# An antibody Fv against a thioredoxin domain-containing protein

The surface covered by this antibody, on a thioredoxin domain-containing protein from Candidatus Kryptonia, consisted largely of loops. One carried an aspartate and ran into a helix bearing a proline and a lysine. Another offered backbone hydrogen-bonding groups beside a patch of nonpolar side chains.

Target sequence: MKIQFLYFSDCPNHKKARENLLEAIEKARIKDYHIEEIEIKTEEEALKYKFPGSPTIRVNGVDVDPSYMDSGNYGMTCRIYKINGQFYGAPTVEMIKEALEDASFYEGIKEVGGCC

Starting antibody: VH: DVQLQESGPSLVKPSQTLSLTCSVTGDSISKTAWSWIRKFPGNRLEYMGYVNILGLTLYNPSLKSRISITRDTSKNQYYLDLNSVTTEDTATYYCANYSLRYWGQGTLVTVSA VL: DIVLTQSPATLSVTPGNSVSLSCRASQSVDRYLHWYQQKSHESPRLLIKYASTLESGIPSRFRGRGRGTRFRLSINSVETEDFGMYFCQQSRTDNTTFGGGTKLEIK

Computed backbone of the complex, before any changes:
């Protein structure tokens, strides 16, 4: 399982997001994973990584926010997450945990040669 | 490039509120977090706190409930209020971005009777 | 609070010589330690971020090393423009703290 943690140093919420990611990994009981931590330092890097704002977490290339749509709006900015009508500066433990559990499930289906 | 400029009174009397403005140009303050720092006589730097994109703040515990950091995104400005000042609050006050890469010029505030 | 202790408090050097400045943290800050220069009547300038990464536009004669609790800033072949105050700053915690500073002055 590949996890990307992308952040911009002018947004304080990456520290909270890092804590939430580690807690979510533990709660989802993920044993085999790798975290690639990427600091976005320039607008060119924001474009290269398709970075919509800090922090961004991807599991096997998929954003942890199920409502996220790539609109092409990339930049060195802070990101807001809307969860159950409330605004957060970082993905919650539950949002990340659900993304990890979904990724774990799809990896299991792939190894069994399931079908579809 | 981002530029920051402090403004406000250079002299404040004890027990009053110290109020400063940081004017930011070159980027919108609504996109990232912004800080206040001060330097005392004798070259000691103290981080005072920040305000984030949700308007939420973090304050240095040594300032307890005396400090308030607010913003007005329509003016691209953010503010420092420090209540109940004493002569020990005499310092040069700086605004800066969250990562402390971009700093204002600094403004000396003297607290004196 | 994480206390940063800088030494020496003052360092006198002849231009062309090399110096090393020390910063010690009261508890581990991992690599979240940054170095600033401040000259008279100027704002602090970021030199080194994350212990060893040189900020864009800073001369390569500046070099940072360290991890955890012990950090050093080296200046190879000090130039006249390098005199002033040097501060370390930790960002391991949101309540960021600074060291007491080292004054670099001409001998």
């Amino acid at each position: 399982m590949k996890i990307q943690f992308l952040y911009f140093s002018d947004c304080p919420n990456h520290k909270k997001a890092r804590e939430n990611l580690l807690e979510a990994i533990e709660k989802a009981r993920i044993k085999d994973y790798h975290i690639e931590e990427i600091e976005i330092k320039t607008e060119e890097e924001a474009l290269k990584y398709k970075f919509p704002g800090s922090p961004t977490i991807r599991v096997n290339g998929v954003d942890v926010d199920p409502s996220y749509m790539d609109s092409g709006n990339y930049g060195m900015t802070c990101r807001i997450y809307k969860i159950n009508g409330q605004f957060y500066g970082a993905p919650t433990v539950e949002m990340i945990k659900e993304a990890l559990e979904d990724a774990s499930f799809y990896e299991g289906i792939k190894e069994v040669g399931g079908c579809c | 490039d981002v530029q920051l400029q402090e403004s406000g009174p250079s002299l404040v009397k004890p027990s009053q509120t110290l109020s400063l403005t940081c004017s930011v140009t070159g980027d919108s303050i609504s996109k990232t977090a912004w800080s206040w720092i001060r330097k005392f006589p004798g070259n000691r730097l103290e981080y005072m706190g920040y305000v984030n994109i949700l308007g939420l703040t973090l304050y240095n515990p040594s300032l307890k409930s005396r400090i308030s950091i607010t913003r007005d995104t329509s003016k691209n400005q953010y503010y420092l209020d420090l209540n109940s000042v004493t002569t020990e609050d005499t310092a040069t006050y700086y605004c800066a971005n969250y990562s402390l890469r971009y700093w204002g010029q600094g403004t000396l505030v003297t607290v004196s009777a | 609070d994480i206390v940063l202790t800088q030494s020496p408090a003052t360092l006198s050097v002849t231009p062309g010589n090399s110096v090393s400045l020390s910063c010690r943290a009261s508890q581990s800050v991992d690599r979240y330690l940054h170095w600033y220069q401040q000259k008279s009547h100027e704002s602090p300038r970021l030199l080194i971020k994350y212990a060893s990464t040189l900020e864009s536009g800073i001369p390569s004669r500046f070099r940072g090393r360290g991890r955890g609790t012990r950090f050093r800033l080296s200046i190879n072949s000090v130039e006249t423009e390098d005199f002033g105050m040097y501060f370390c700053q930790q960002s391991r915690t949101d309540n960021t703290t600074f060291g007491g500073g080292t004054k670099l002055e001409i001998k």

All structures were predicted, and all verdicts on binding were computed from them, not measured. Numbering runs sequentially along each chain, and antibody residues are marked heavy or light.

At the start, target D10 was hydrogen-bonded by heavy A33, N97 and S99, and target K15 by heavy Y98 and light S91, with a salt bridge from light D94. Heavy A33, Y50 and Y98 surrounded target P12, while heavy K31, T32, I53 and L54 lay along the target's T77 to I80 loop.

## Trial 1: heavy T32I

Heavy T32I raised the predicted affinity over the starting design and became the current lead. In CDR-H1, isoleucine rested against target F8, D10 and C78, as threonine had, and heavy N97 gained packing against target D10. The mutation kept a β-branched shape while replacing a hydroxyl with hydrocarbon, which probably suited the neighbouring phenylalanine and cysteine.

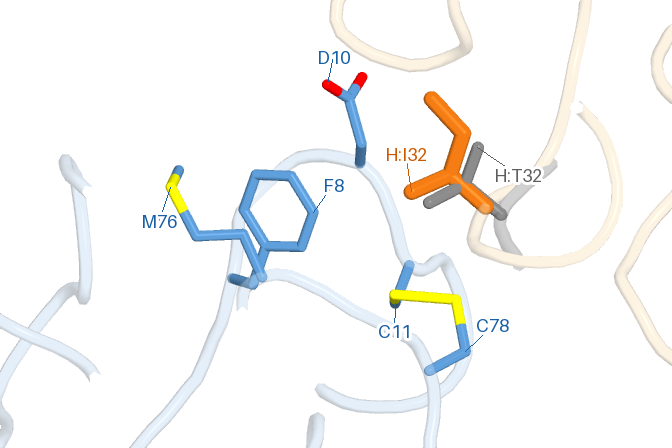
Heavy T32I beside target F8, D10 and C78, with the old side chain gray, the new one orange and target residues blue. These views use one predicted model apiece and draw its polar contacts as dashes; the discussion ignores those that don't recur across predictions.

## Trial 2: heavy S99E

With heavy S99E, the modelled interaction became much weaker. The CDR-H3 serine had touched target S9 and hydrogen-bonded to target D10 through both backbone and side chain. The variant could not be placed reliably, but a longer, negatively charged side chain beside that aspartate was a likely source of repulsion. Serine stayed.

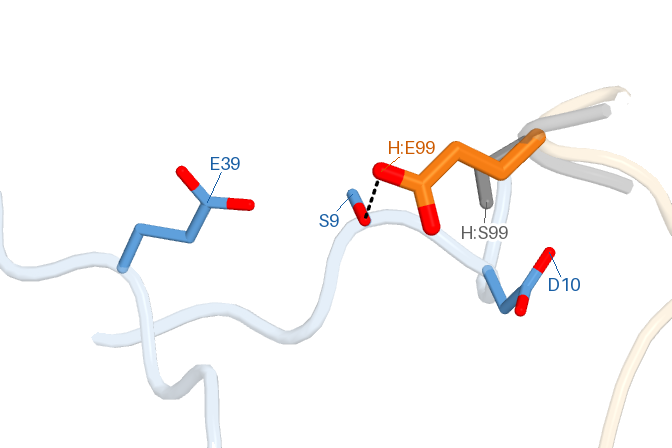
Heavy S99E with target S9, D10 and E39.

## Trial 3: heavy I53L + heavy N97Y + light Y50V

Predicted affinity fell with heavy I53L + heavy N97Y + light Y50V, and none was kept. Heavy I53 had packed against target C78 and I80, heavy N97 had hydrogen-bonded to target D10, and light Y50 had grazed target Y7, S9 and E39. No dependable pose emerged. Losing the amide beside D10 may have mattered, but the three effects could not be separated.

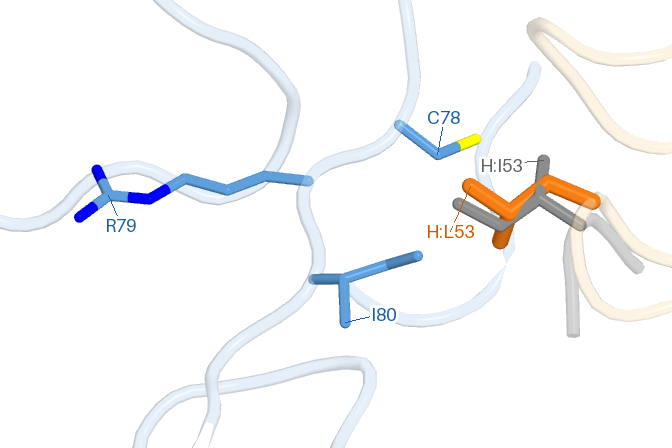
Heavy I53L with target C78, R79 and I80.

## Trial 4: heavy N52D

Heavy N52D strengthened the modelled interaction and was carried forward. The CDR-H2 asparagine had only brushed target P12, and the similarly shaped but negative aspartate brushed both P12 and N13 in the target helix. Such faint contacts did not explain the gain.

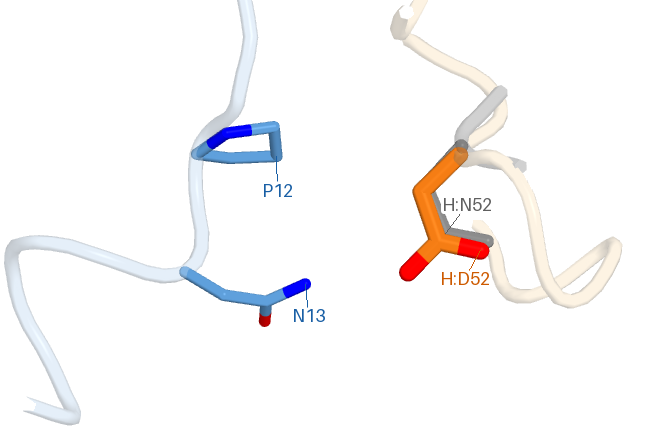
Heavy N52D near target P12 and N13.

## Trial 5: heavy I32N

Predicted affinity dropped sharply with heavy I32N, so isoleucine remained. Its packing against target F8, D10 and C78 gave way to an uncertain pose. Asparagine is comparable in size but polar and not β-branched, which suggested that filling the space was not enough.

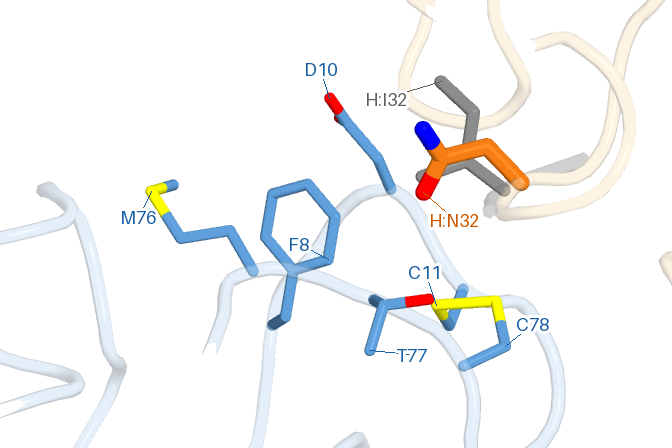
Heavy I32N among target F8, D10, T77 and C78.

## Trial 6: heavy A33G

Heavy A33G weakened the modelled interaction and was discarded. Glycine preserved the backbone-to-backbone hydrogen bond with target D10 but lost alanine's packing against target P12, and neighbouring heavy I32 lost its contact with target C78. The methyl group thus appeared both to cover the proline and to steady CDR-H1, a loop that glycine would leave more flexible.

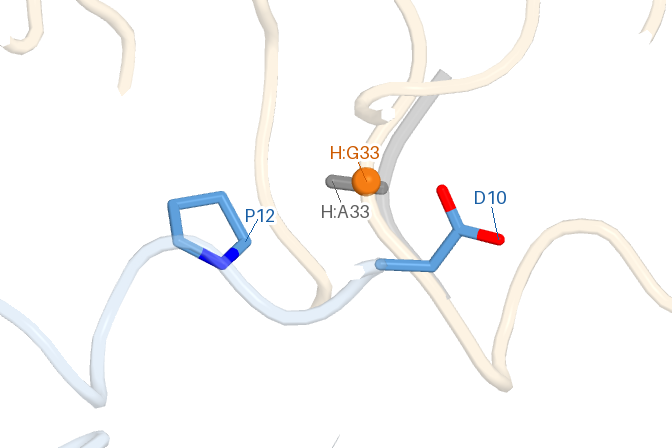
Heavy A33G with target D10 and P12.

## Trial 7: heavy I32W

A large fall in predicted affinity followed heavy I32W, and the current lead stood. Isoleucine had fitted against target F8, D10 and C78, whereas the tryptophan variant had no trustworthy placement. The indole was probably too bulky for this site, despite its largely nonpolar character.

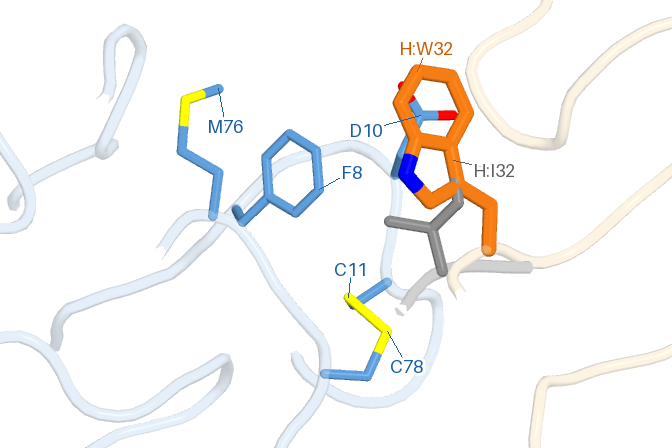
Heavy I32W beside target F8, D10, M76 and C78.

## Trial 8: heavy L54V

Heavy L54V lowered the predicted affinity. In the current lead, this CDR-H2 leucine reached target I80, F87 and Y88, while valine reached only I80. One carbon shorter, it apparently could not span the distance to the two aromatic residues. Leucine was retained.

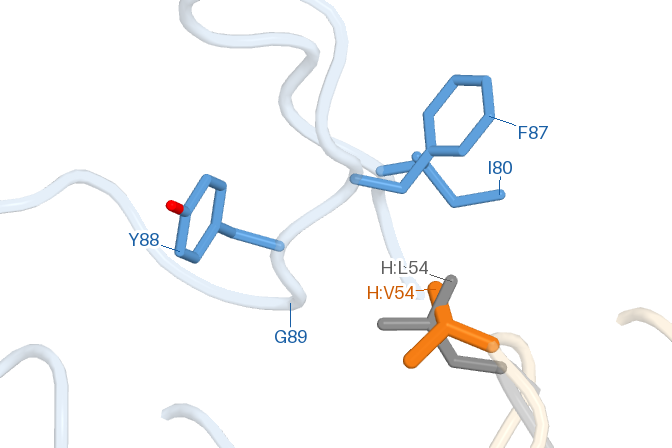
Heavy L54V with target I80, F87 and Y88.

## Trial 9: heavy Y98M

The modelled interaction grew weaker with heavy Y98M. Methionine kept the backbone hydrogen bond to target D10 and the packing against D10 and P12, but lost the contact with target C11 and the hydrogen bond to target K15. Tyrosine, which stayed, seemed to serve twice, with a broad ring for packing and a hydroxyl for the lysine.

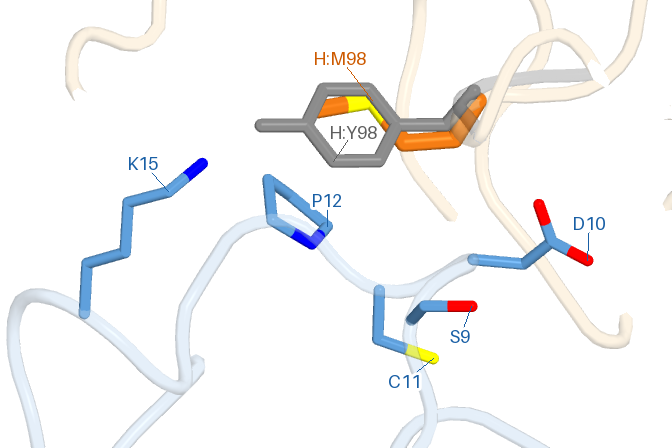
Heavy Y98M with target D10, C11, P12 and K15.

## Trial 10: heavy I32Y + heavy I53Y + heavy L54I

Together, heavy I32Y + heavy I53Y + heavy L54I made the modelled interaction far weaker and were rejected. The original aliphatic residues had between them covered target F8, D10, C78, I80, F87 and Y88, and the variant's pose was unresolved. Crowding by two new rings was plausible, in keeping with heavy I32W, though no single mutation could be blamed.

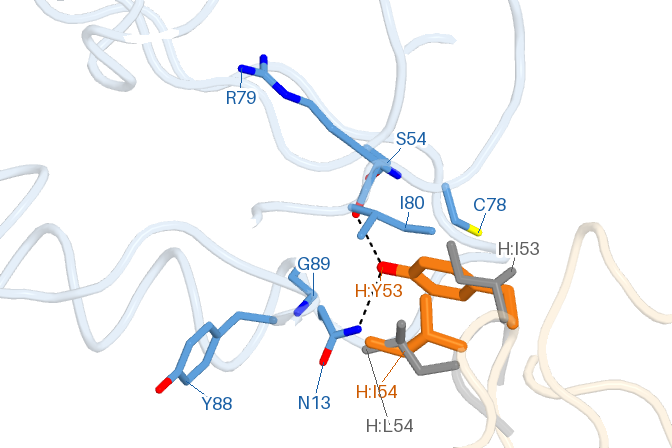
Heavy I53Y and L54I with target C78, R79, I80 and Y88.

## Trial 11: heavy I53V + light Y32S

Predicted affinity rose with heavy I53V + light Y32S, and both entered the current lead. The smaller valine preserved isoleucine's packing against target C78 and I80, so those contacts did not require the extra carbon. Light position 32, in CDR-L1, had no consistent contact with the target before or after. The contacts revealed neither the reason for the gain nor which mutation produced it.

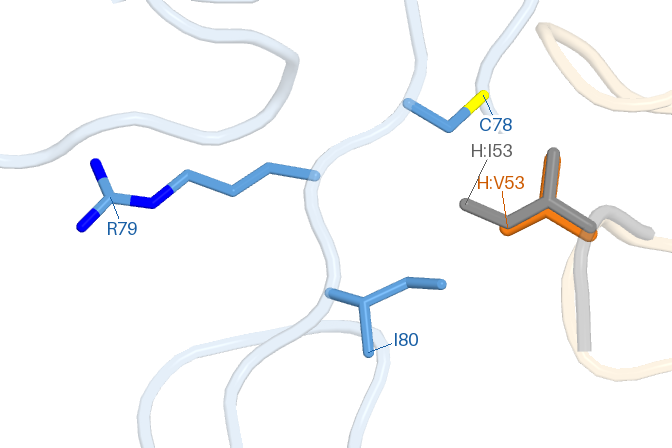
Heavy I53V against target C78, R79 and I80.

## Trial 12: heavy K31F + light D94R

Heavy K31F + light D94R sent the predicted affinity steeply down, and neither was kept. Heavy K31 had lain against target T77 and made backbone hydrogen bonds to T77 and C78, while light D94 had formed the salt bridge with target K15. The variant lacked a reliable pose. Arginine would have turned that attraction into a meeting of like charges, a plausible cause, although the phenylalanine may also have contributed.

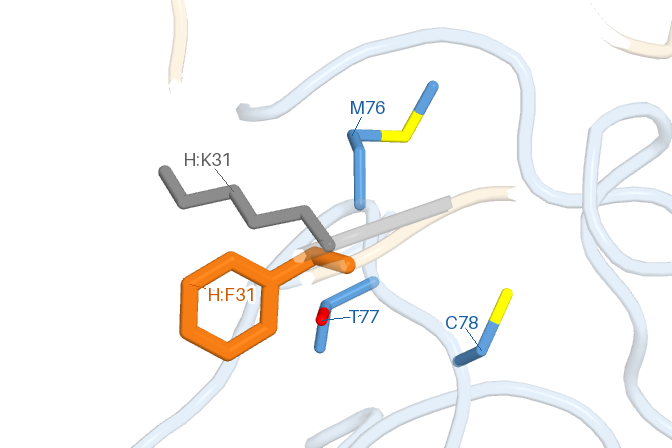
Heavy K31F, laid onto the earlier design's pose, with target M76, T77 and C78.

## Trial 13: heavy S99H

Heavy S99H gave a weaker modelled interaction, leaving serine in place. Histidine still touched target S9 and kept the backbone hydrogen bond to target D10, but the side-chain hydrogen bond disappeared. Taken with heavy S99E, this suggested that a small hydroxyl had the appropriate reach and chemistry for the aspartate.

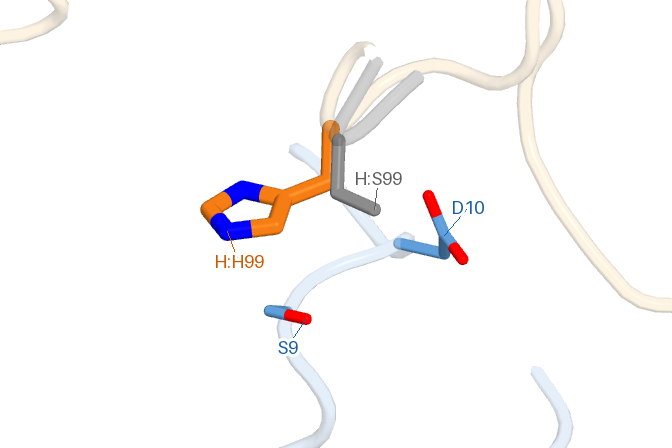
Heavy S99H beside target S9 and D10.

## Trial 14: light R31N + light R92K + light N95P

The modelled interaction got stronger with light R31N + light R92K + light N95P, and all three were adopted. Light positions 31 and 95 made no lasting target contact in either form, and lysine at light 92 only skimmed target K15, as arginine had. The contacts left the gain unexplained. Proline might have stiffened CDR-L3, but its effect was not isolated.

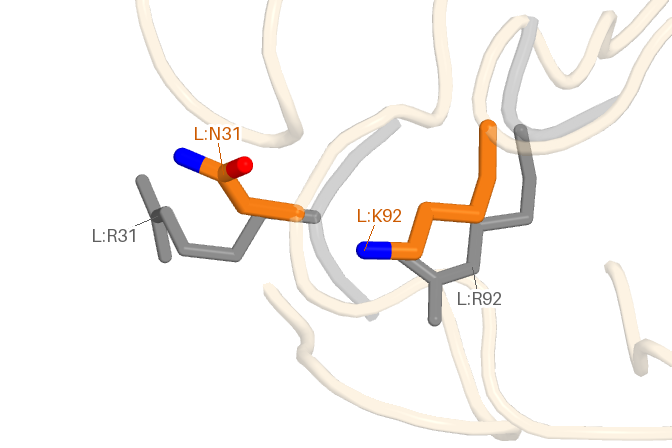
Light R92K and R31N, with no target residue near enough to be drawn.

## Trial 15: heavy N97R + heavy Y98N

Heavy N97R + heavy Y98N greatly reduced the predicted affinity and were dropped. Arginine replaced a hydrogen bond to target D10 with a salt bridge, and heavy S99 gained packing against the same residue. Asparagine at heavy 98 still touched target D10 and P12, but lost the C11 contact and the hydrogen bonds to D10 and K15. Those losses may have outweighed the new ion pair, or the long arginine may itself have fitted poorly.

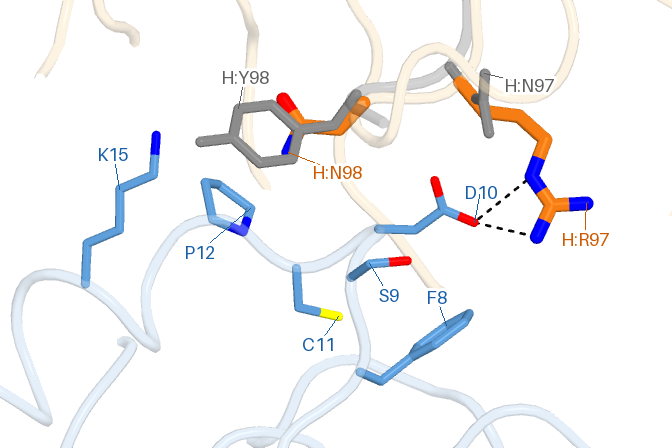
Heavy N97R and Y98N with target D10, C11, P12 and K15.

## Trial 16: light S91F

Light S91F left the predicted affinity essentially unchanged, and the current lead kept serine. Both residues hydrogen-bonded to target K15 through the CDR-L3 backbone, which probably explained why so different a side chain was tolerated.

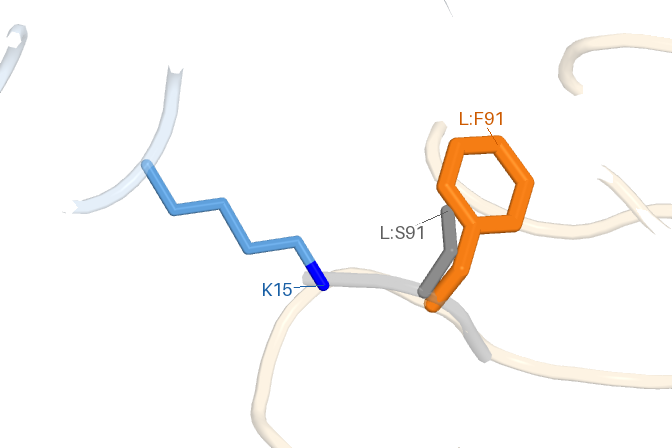
Light S91F with target K15.

## The final design

The best design came from trial 14 and had a far higher predicted affinity than the start. It carried heavy T32I + N52D + I53V and light R31N + Y32S + R92K + N95P. Its interface was modelled with confidence and included packing of light Y50 against target E39.

Final antibody: VH: DVQLQESGPSLVKPSQTLSLTCSVTGDSISKIAWSWIRKFPGNRLEYMGYVDVLGLTLYNPSLKSRISITRDTSKNQYYLDLNSVTTEDTATYYCANYSLRYWGQGTLVTVSA VL: DIVLTQSPATLSVTPGNSVSLSCRASQSVDNSLHWYQQKSHESPRLLIKYASTLESGIPSRFRGRGRGTRFRLSINSVETEDFGMYFCQQSKTDPTTFGGGTKLEIK

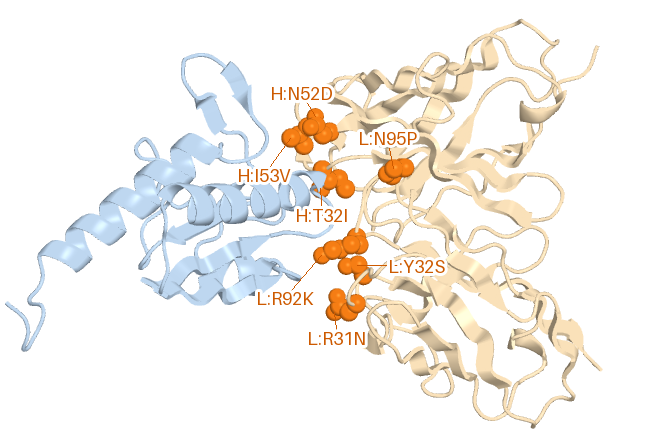
The final complex, with the target pale blue, the antibody pale orange and side chains that differ from the start as orange spheres.

## What the target wants from a binder

Around target D10, the predictions favored small, neutral hydrogen-bonding side chains, with serine at heavy 99 and asparagine at heavy 97, although the latter was never varied alone. They favored tyrosine at heavy 98 to cover target D10 through P12 and reach K15. That lysine also paired with an acid at light 94, whose contribution was likewise not isolated.

At the nonpolar contacts, the predictions favored aliphatic residues of closely matched size: isoleucine at heavy 32, alanine at heavy 33 against target P12, and leucine at heavy 54 to reach target F87 and Y88. Valine sufficed at heavy 53. Aspartate was preferred at heavy 52 for no evident reason, and light 91, acting through its backbone, tolerated a ring.

The predictions disfavored an amide or a bulky aromatic at heavy 32, shorter side chains at heavy 33 and 54, loss of the tyrosine at heavy 98, and larger residues at heavy 99. Designs that set a like charge beside target D10 or K15 were also among those with the largest falls in predicted affinity.